The target is a bacterial protein chain annotated as phosphoglycerate kinase, possibly only one domain of it.

Target sequence: MGLDMYVYSTRSKKPVEEIHKVKMTNELCYWRKHPNLHGWMEELYRERGGEESFNCVYIELFEEDVVNLEKAINEEILPETRGFFFGQSDGEEKQYDLEQVAKMKVQLSKGRRLFYTSWW

The starting design was a 67-residue helical minibinder.

Starting binder sequence: QNSAEYEEPIREYVRFYRELFERYRERGLPLPGVDPEAVLNRFLANPFDPEAQEAMEDLKTAYLRLQ

It sat against a patch built from target strands (Asp4, Tyr6, Tyr8, Arg32, Trp119) and neighboring loops (Met1 to Leu3, Asn55, Cys56, Arg82 to Phe85, Trp120). Binder helix 1 supplied much of the contact. Tyr6 and Pro9 lay on target Phe84, Ile10 on Phe85, and Tyr13 among Met1, Phe85 and Trp120, while Tyr17 hydrogen-bonded to Asn55 and to the backbone of Trp120. From helix 2, Phe43 covered Met1. From helix 3, Lys60 hydrogen-bonded to the backbone of Trp120, and Leu64 rested on Cys56 and Trp119. Structures and outcomes alike are computed, not measured: every effect reported here is read from an interface score given by a structure prediction model.

## Mutant 1: p.Pro9Glu

The p.Pro9Glu mutant was predicted to associate with the target more readily than the starting design, and it became the incumbent. Position 9 is on helix 1, facing the target's Gly83–Phe85 loop. Proline had only lain against Phe84; glutamate touched Gly83 as well, and its side chain hydrogen-bonded to the backbone of Phe84. That bond is a plausible reason for the gain, since proline's side chain cannot form one.

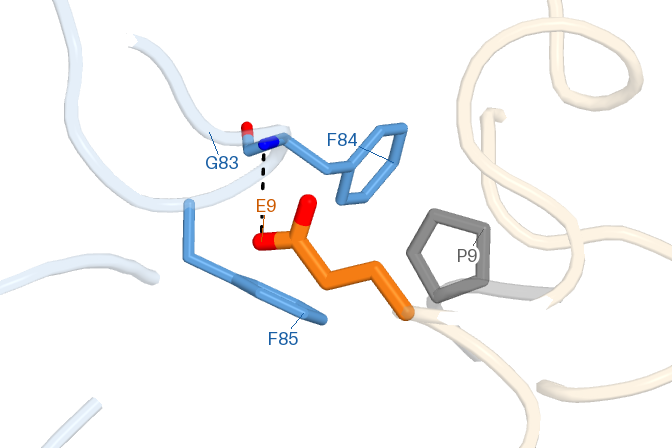
Close-up of p.Pro9Glu, with the old side chain in gray, the new one in orange and target residues Gly83, Phe84 and Phe85 in blue. The close-ups each come from a single predicted structure, whose polar contacts are dashed; the discussion ignores those that don't recur across predictions.

## Mutant 2: p.Leu64Phe

Our model suggested that p.Leu64Phe enhanced recognition of the target, so the mutation was carried forward. Residue 64 is on helix 3, where the leucine had been resting on target Trp119. Phenylalanine kept that contact and also reached Cys56. A larger, aromatic side chain probably suits this surface, which is itself partly aromatic.

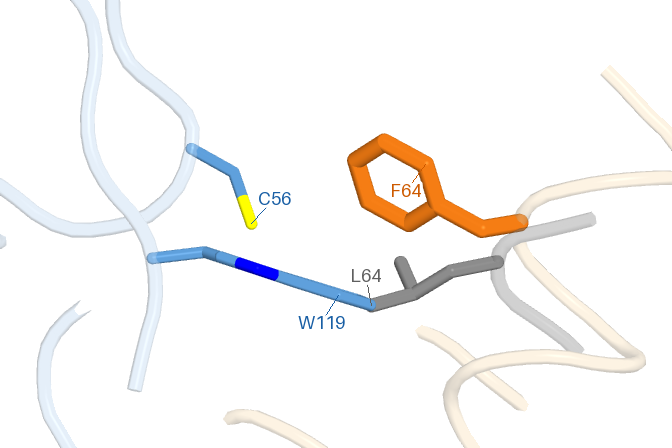
Close-up of p.Leu64Phe beside target residues Cys56 and Trp119.

## Mutant 3: p.Phe64Lys

Relative to the incumbent, p.Phe64Lys seemed to leave predicted complex formation about unchanged, and Phe64 was retained. At this same helix 3 position, lysine still lay along target Trp119 but gave up Cys56. Its long aliphatic stretch may have made up for much of the lost aromatic surface.

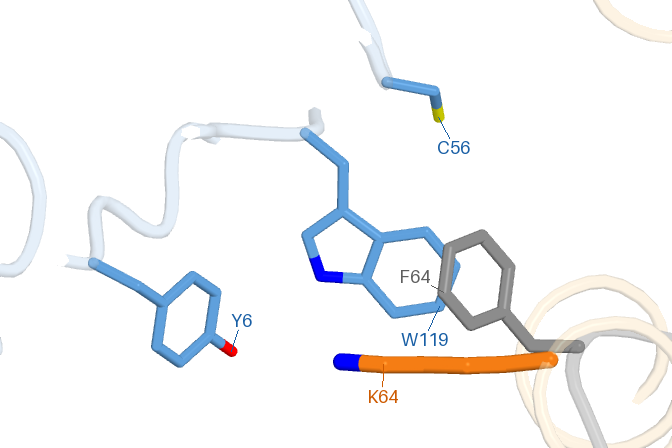
Close-up of p.Phe64Lys with target residues Tyr6, Cys56 and Trp119.

## Mutant 4: p.Tyr13Asn

Swapping in p.Tyr13Asn was predicted to leave a binder about as good as the incumbent, which kept its place. Residue 13 is on helix 1, where tyrosine packed against target Phe85 and Trp120. The smaller asparagine still touched Phe85, and its side chain hydrogen-bonded to the backbone of Trp120. The new polar contact may have offset the lost aromatic packing.

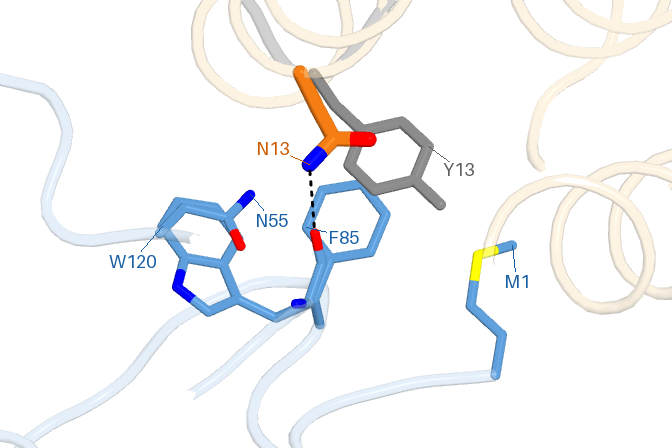
Close-up of p.Tyr13Asn with target residues Met1, Asn55, Phe85 and Trp120.

## Mutant 5: p.Ile10Leu/p.Tyr17Phe/p.Pro47Phe

The effect of p.Ile10Leu/p.Tyr17Phe/p.Pro47Phe on predicted binding, judged against the incumbent, was a large reduction, and the mutant was dropped. In the incumbent, Ile10 packed on target Phe84, Tyr17 hydrogen-bonded to Asn55 and to the backbone of Trp120, and Pro47, in a loop, made only marginal contact with Phe84. The model could not place the mutant reliably, so there are no new contacts to compare. Phenylalanine lacks the hydroxyl needed for tyrosine's hydrogen bonds, but with the mutations made together, the blame cannot be assigned.

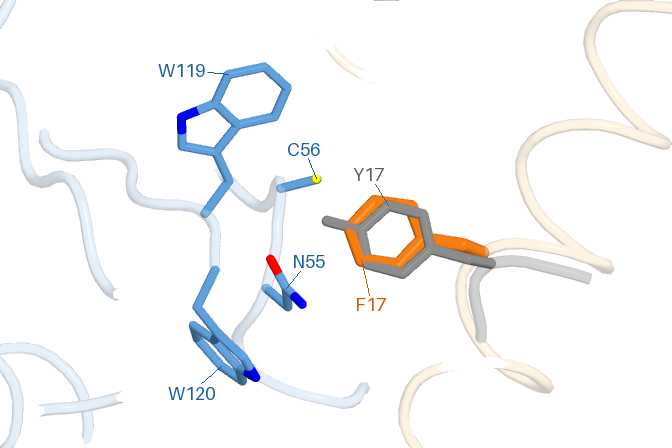
Close-up of p.Tyr17Phe, one of the mutations in this mutant, with target residues Asn55, Cys56, Trp119 and Trp120.

## Mutant 6: p.Tyr17Ser

The p.Tyr17Ser mutant was predicted to associate with the target far less readily than the incumbent, and it was discarded. This mutation tested position 17 of helix 1 alone. Tyrosine's hydrogen bonds to target Asn55 and the Trp120 backbone vanished, and serine found no lasting contact of its own. New contacts elsewhere, such as binder Glu9 on Phe85, did not rescue the mutant. Serine keeps a hydroxyl but is probably too short to bridge the gap.

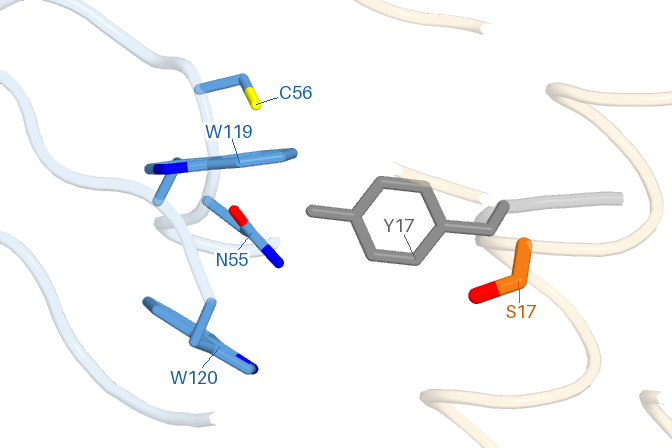
Close-up of p.Tyr17Ser with target residues Asn55, Cys56, Trp119 and Trp120.

## Mutant 7: p.Tyr6Ile/p.Tyr13Asn/p.Phe48Tyr

Our model suggested that p.Tyr6Ile/p.Tyr13Asn/p.Phe48Tyr enhanced recognition of the target, and all of these mutations entered the new incumbent. Ile6 on helix 1 and Tyr48 in a loop each stayed against target Phe84, as their predecessors had. Asn13 again exchanged packing on Trp120 for a hydrogen bond to its backbone. Elsewhere, binder Gln1 reached Gly83 and Phe16 reached Ser53, though Glu57 came near the like-charged Asp4. Since p.Tyr13Asn alone had been about neutral, the gain probably needed one or both of the other mutations, but which one is unresolved.

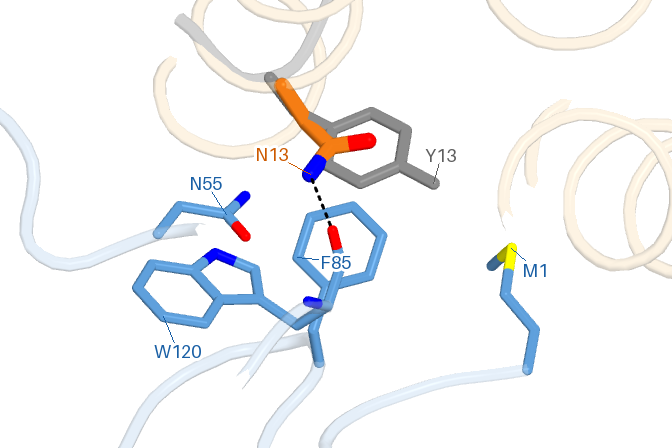
Close-up of p.Tyr13Asn, one of the mutations in this mutant, with target residues Met1, Asn55, Phe85 and Trp120.

## Mutant 8: p.Phe43Trp

Relative to the incumbent, p.Phe43Trp seemed to disfavor predicted complex formation, so Phe43 stayed. Residue 43, on helix 2, touched target Met1 and Phe85 before and after the swap. Binder Met56 gained contact with Met1, while Gln1 let go of Gly83. With the local contacts preserved, the likeliest culprit is size: tryptophan may be too bulky for the space phenylalanine filled.

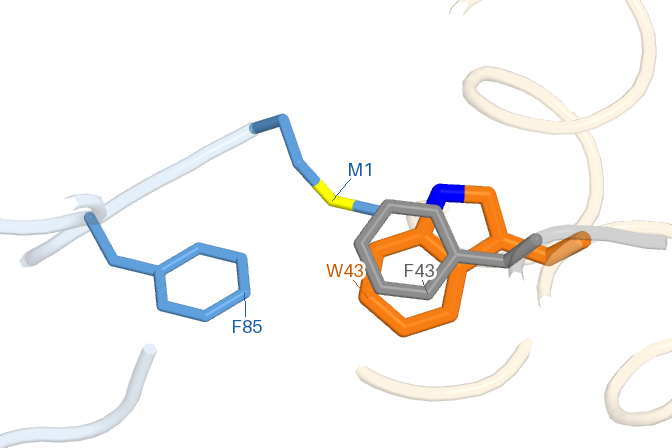
Close-up of p.Phe43Trp with target residues Met1 and Phe85.

## Mutant 9: p.Glu9His

Swapping in p.Glu9His was predicted to leave a weaker binder than the incumbent, and Glu9 was kept. Histidine preserved the side-chain hydrogen bond to the backbone of target Phe84 and the contact with Gly83, but its packing moved from Phe84 to Phe86 and Trp120. Binder Gln1 lost Gly83 and Lys60 stopped packing on Trp120. The hydrogen bond is therefore not enough by itself; glutamate's negative charge may also matter.

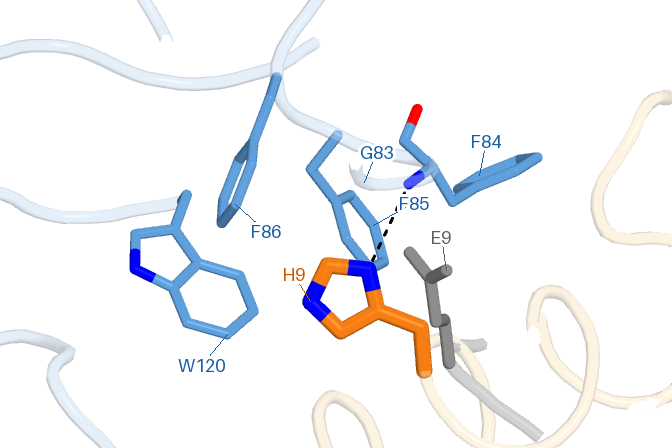
Close-up of p.Glu9His with target residues Gly83, Phe84, Phe85, Phe86 and Trp120.

## Mutant 10: p.Tyr17Asp

The effect of p.Tyr17Asp on predicted binding, judged against the incumbent, was a large reduction, and the mutation was rejected. In this incumbent, Tyr17 hydrogen-bonded to the backbone of target Trp120. Aspartate made no steady contact, and binder Gln1 also lost Gly83. Like serine, aspartate is polar but much shorter than tyrosine, and it lacks the aromatic ring.

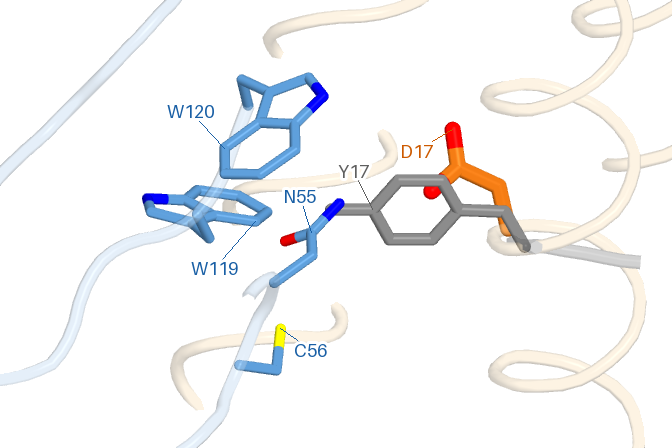
Close-up of p.Tyr17Asp with target residues Asn55, Cys56, Trp119 and Trp120.

## Mutant 11: p.Glu9Tyr

The p.Glu9Tyr mutant was predicted to associate with the target far less readily than the incumbent, which remained in place. Glutamate's packing on target Gly83 and Phe84, and its hydrogen bond to the Phe84 backbone, had no dependable counterpart, because the model settled on no trustworthy placement for tyrosine. A bulky, uncharged ring may simply fit poorly here.

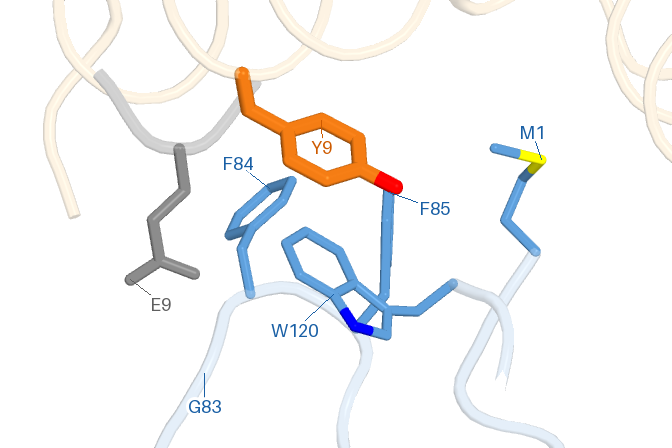
Close-up of p.Glu9Tyr with target residues Met1, Gly83, Phe84, Phe85 and Trp120.

## Mutant 12: p.Phe64Lys

Our model suggested that p.Phe64Lys, now made beside Ile6, Asn13 and Tyr48, enhanced recognition of the target, and Lys64 was carried forward. Phenylalanine had packed on target Tyr6 and Trp119. Lysine held both and added a hydrogen bond to Tyr8, absent when this swap was made earlier. Around it, binder Tyr17 gained a hydrogen bond to Trp119, and Lys60 shifted its hydrogen bond from the Trp120 backbone to that of Gly2. Lysine's reach and polar end plausibly explain the gain, with the altered surroundings letting them count.

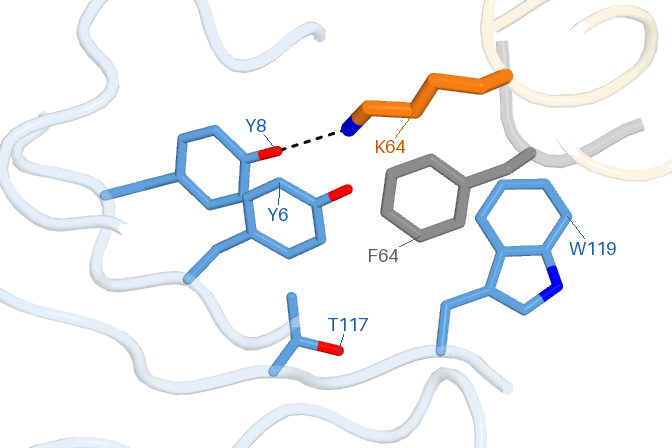
Close-up of p.Phe64Lys with target residues Tyr6, Tyr8, Thr117 and Trp119.

## Mutant 13: p.Glu9Val

Relative to the incumbent, p.Glu9Val seemed to disfavor predicted complex formation strongly, and it was set aside. Valine left target Gly83 and Phe84 for Phe85, and the hydrogen bond to the Phe84 backbone disappeared. Binder Tyr17 regained Asn55 and Cys56 but lost its bond to Trp119. Valine's side chain is nonpolar and cannot replace glutamate's hydrogen bond, which probably contributed to the loss.

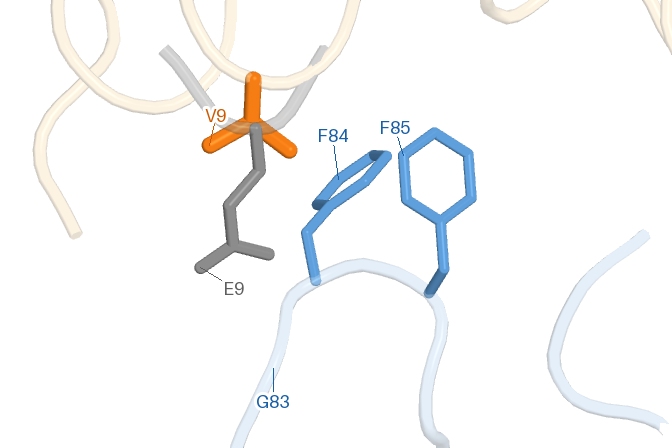
Close-up of p.Glu9Val with target residues Gly83, Phe84 and Phe85.

## Mutant 14: p.Ile6Tyr/p.Glu22Gln/p.Glu57Arg

Swapping in p.Ile6Tyr/p.Glu22Gln/p.Glu57Arg was predicted to leave a weaker binder than the incumbent, so none was kept. Tyr6 held target Phe84 and gained Gly83 and a hydrogen bond to Arg82. Residue 22 touched nothing before or after. On helix 3, Glu57 had formed a salt bridge with target Arg32 and a hydrogen bond to the Met1 backbone; arginine lost both and sat near Arg32. That charge clash is a reasonable suspect, but the mutations were not separated.

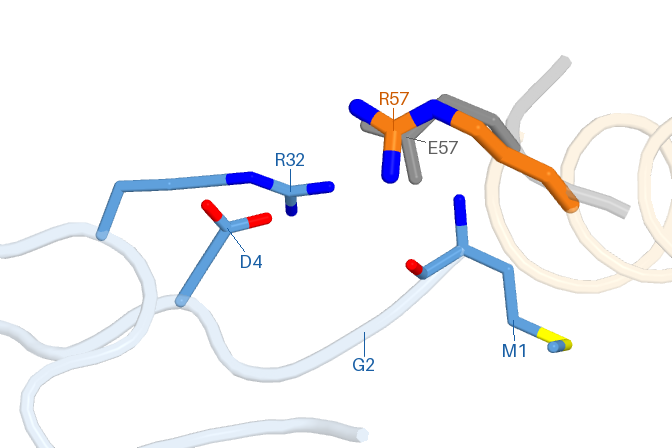
Close-up of p.Glu57Arg, one of the mutations in this mutant, with target residues Met1, Gly2, Asp4 and Arg32.

## Mutant 15: p.Glu54Arg

The effect of p.Glu54Arg on predicted binding, judged against the incumbent, was a reduction, and Glu54 remained. This helix 3 residue had no steady target contact in either form. The recorded change was remote: binder Tyr17 lost its hydrogen bond to the backbone of target Trp120. How a charge reversal at position 54 would cause that is not evident from the contacts.

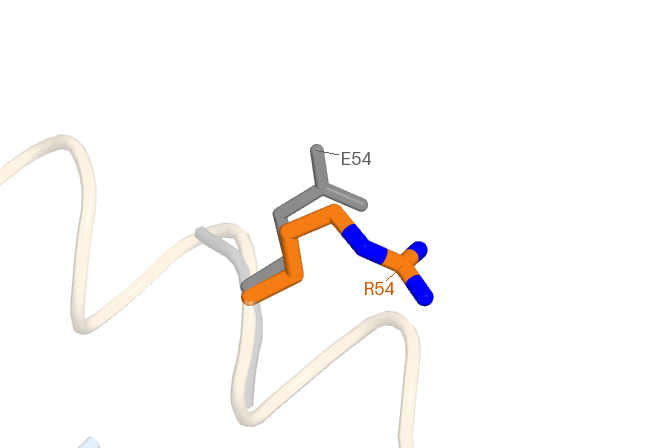
Close-up of p.Glu54Arg, with no target residue near enough to be drawn.

## Mutant 16: p.Ala4Ser

The p.Ala4Ser mutant was predicted to associate with the target less readily than the incumbent, and Ala4 was retained. Residue 4, near the start of helix 1, met no target residue before or after this small, polar substitution. No other contact changed, so the interface offers no explanation.

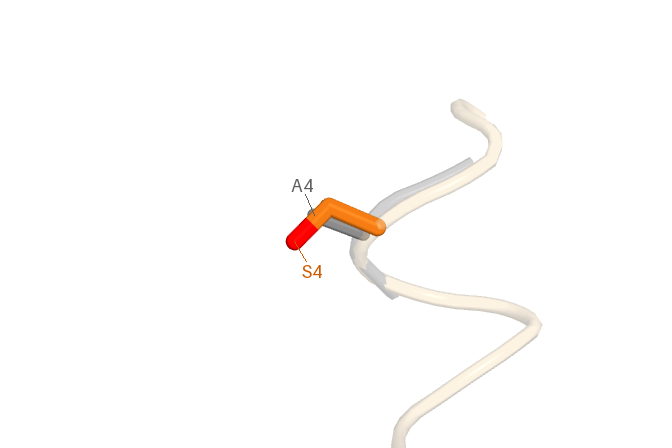
Close-up of p.Ala4Ser, with no target residue near enough to be drawn.

## Mutant 17: p.Glu9Trp

Our model suggested that p.Glu9Trp strongly hindered recognition of the target, and it was not adopted. Tryptophan packed on target Phe84, Phe85 and Trp120, but the contact with Gly83 and the hydrogen bond to the Phe84 backbone were gone. Binder Asn13 lost Phe85 and Trp120, and Tyr17 lost its bond to Trp119. The large ring probably displaced neighbors that had been well placed.

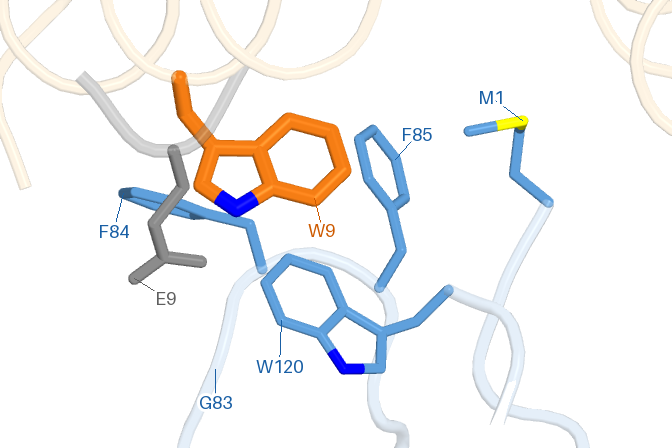
Close-up of p.Glu9Trp with target residues Met1, Gly83, Phe84, Phe85 and Trp120.

## Mutant 18: p.Glu9Arg

Relative to the incumbent, p.Glu9Arg seemed to disfavor predicted complex formation strongly, so Glu9 stayed. The model gave arginine no reliable position, leaving no contacts to set against glutamate's. Reversing the charge near target Arg82 is a likely source of trouble.

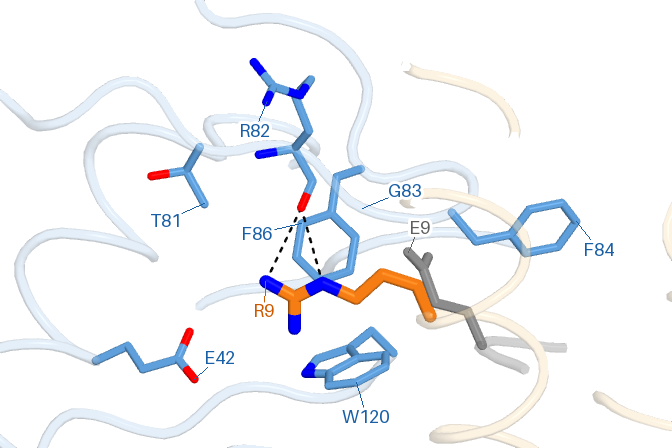
Close-up of p.Glu9Arg with target residues Glu42, Thr81, Arg82, Gly83, Phe84, Phe86 and Trp120.

## The final design

The best design was the mutant that introduced Lys64 alongside Glu9, Ile6, Asn13 and Tyr48. It was predicted to bind far better than the starting design, through an interface modelled with confidence.

Final binder sequence: QNSAEIEEEIRENVRFYRELFERYRERGLPLPGVDPEAVLNRFLANPYDPEAQEAMEDLKTAYKRLQ

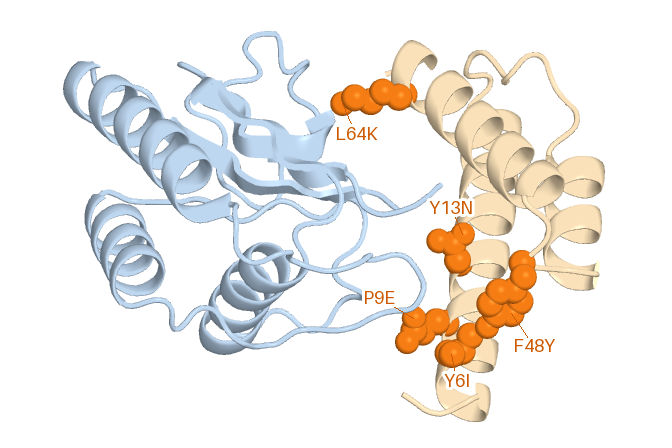
The whole final complex, with the target in pale blue, the binder in pale orange and the side chains that differ from the start as orange spheres.

## What this target wants from a binder

The predictions favor glutamate at position 9, against the Gly83–Phe84 loop. Histidine was worse there even with the backbone hydrogen bond intact, and tyrosine, valine, tryptophan and arginine were far worse. More aromatic packing is no substitute.

Position 17 favors tyrosine, long enough to hydrogen-bond around Trp119 and Trp120. Serine and aspartate each failed badly in the model; phenylalanine was tried only in company, so its own effect is unknown.

Position 64, beside Trp119, favors a long side chain. Phenylalanine improved on leucine, and lysine went further once the surrounding residues had changed. Phenylalanine at 43 covers Met1 and Phe85 better than tryptophan by the same predictions.

Asparagine at 13 is tolerated. Isoleucine at 6 and tyrosine at 48 came with it in an improved mutant, so their separate worth is uncertain. Glu57 and Lys60 pair with Arg32 and Asp4 respectively, which argues for keeping those charges, though neither was tested alone.

The predictions advise against bulk or positive charge at 9, short side chains at 17, and casual changes outside the contact surface: positions 4 and 54 touched nothing, yet altering either was predicted to cost affinity.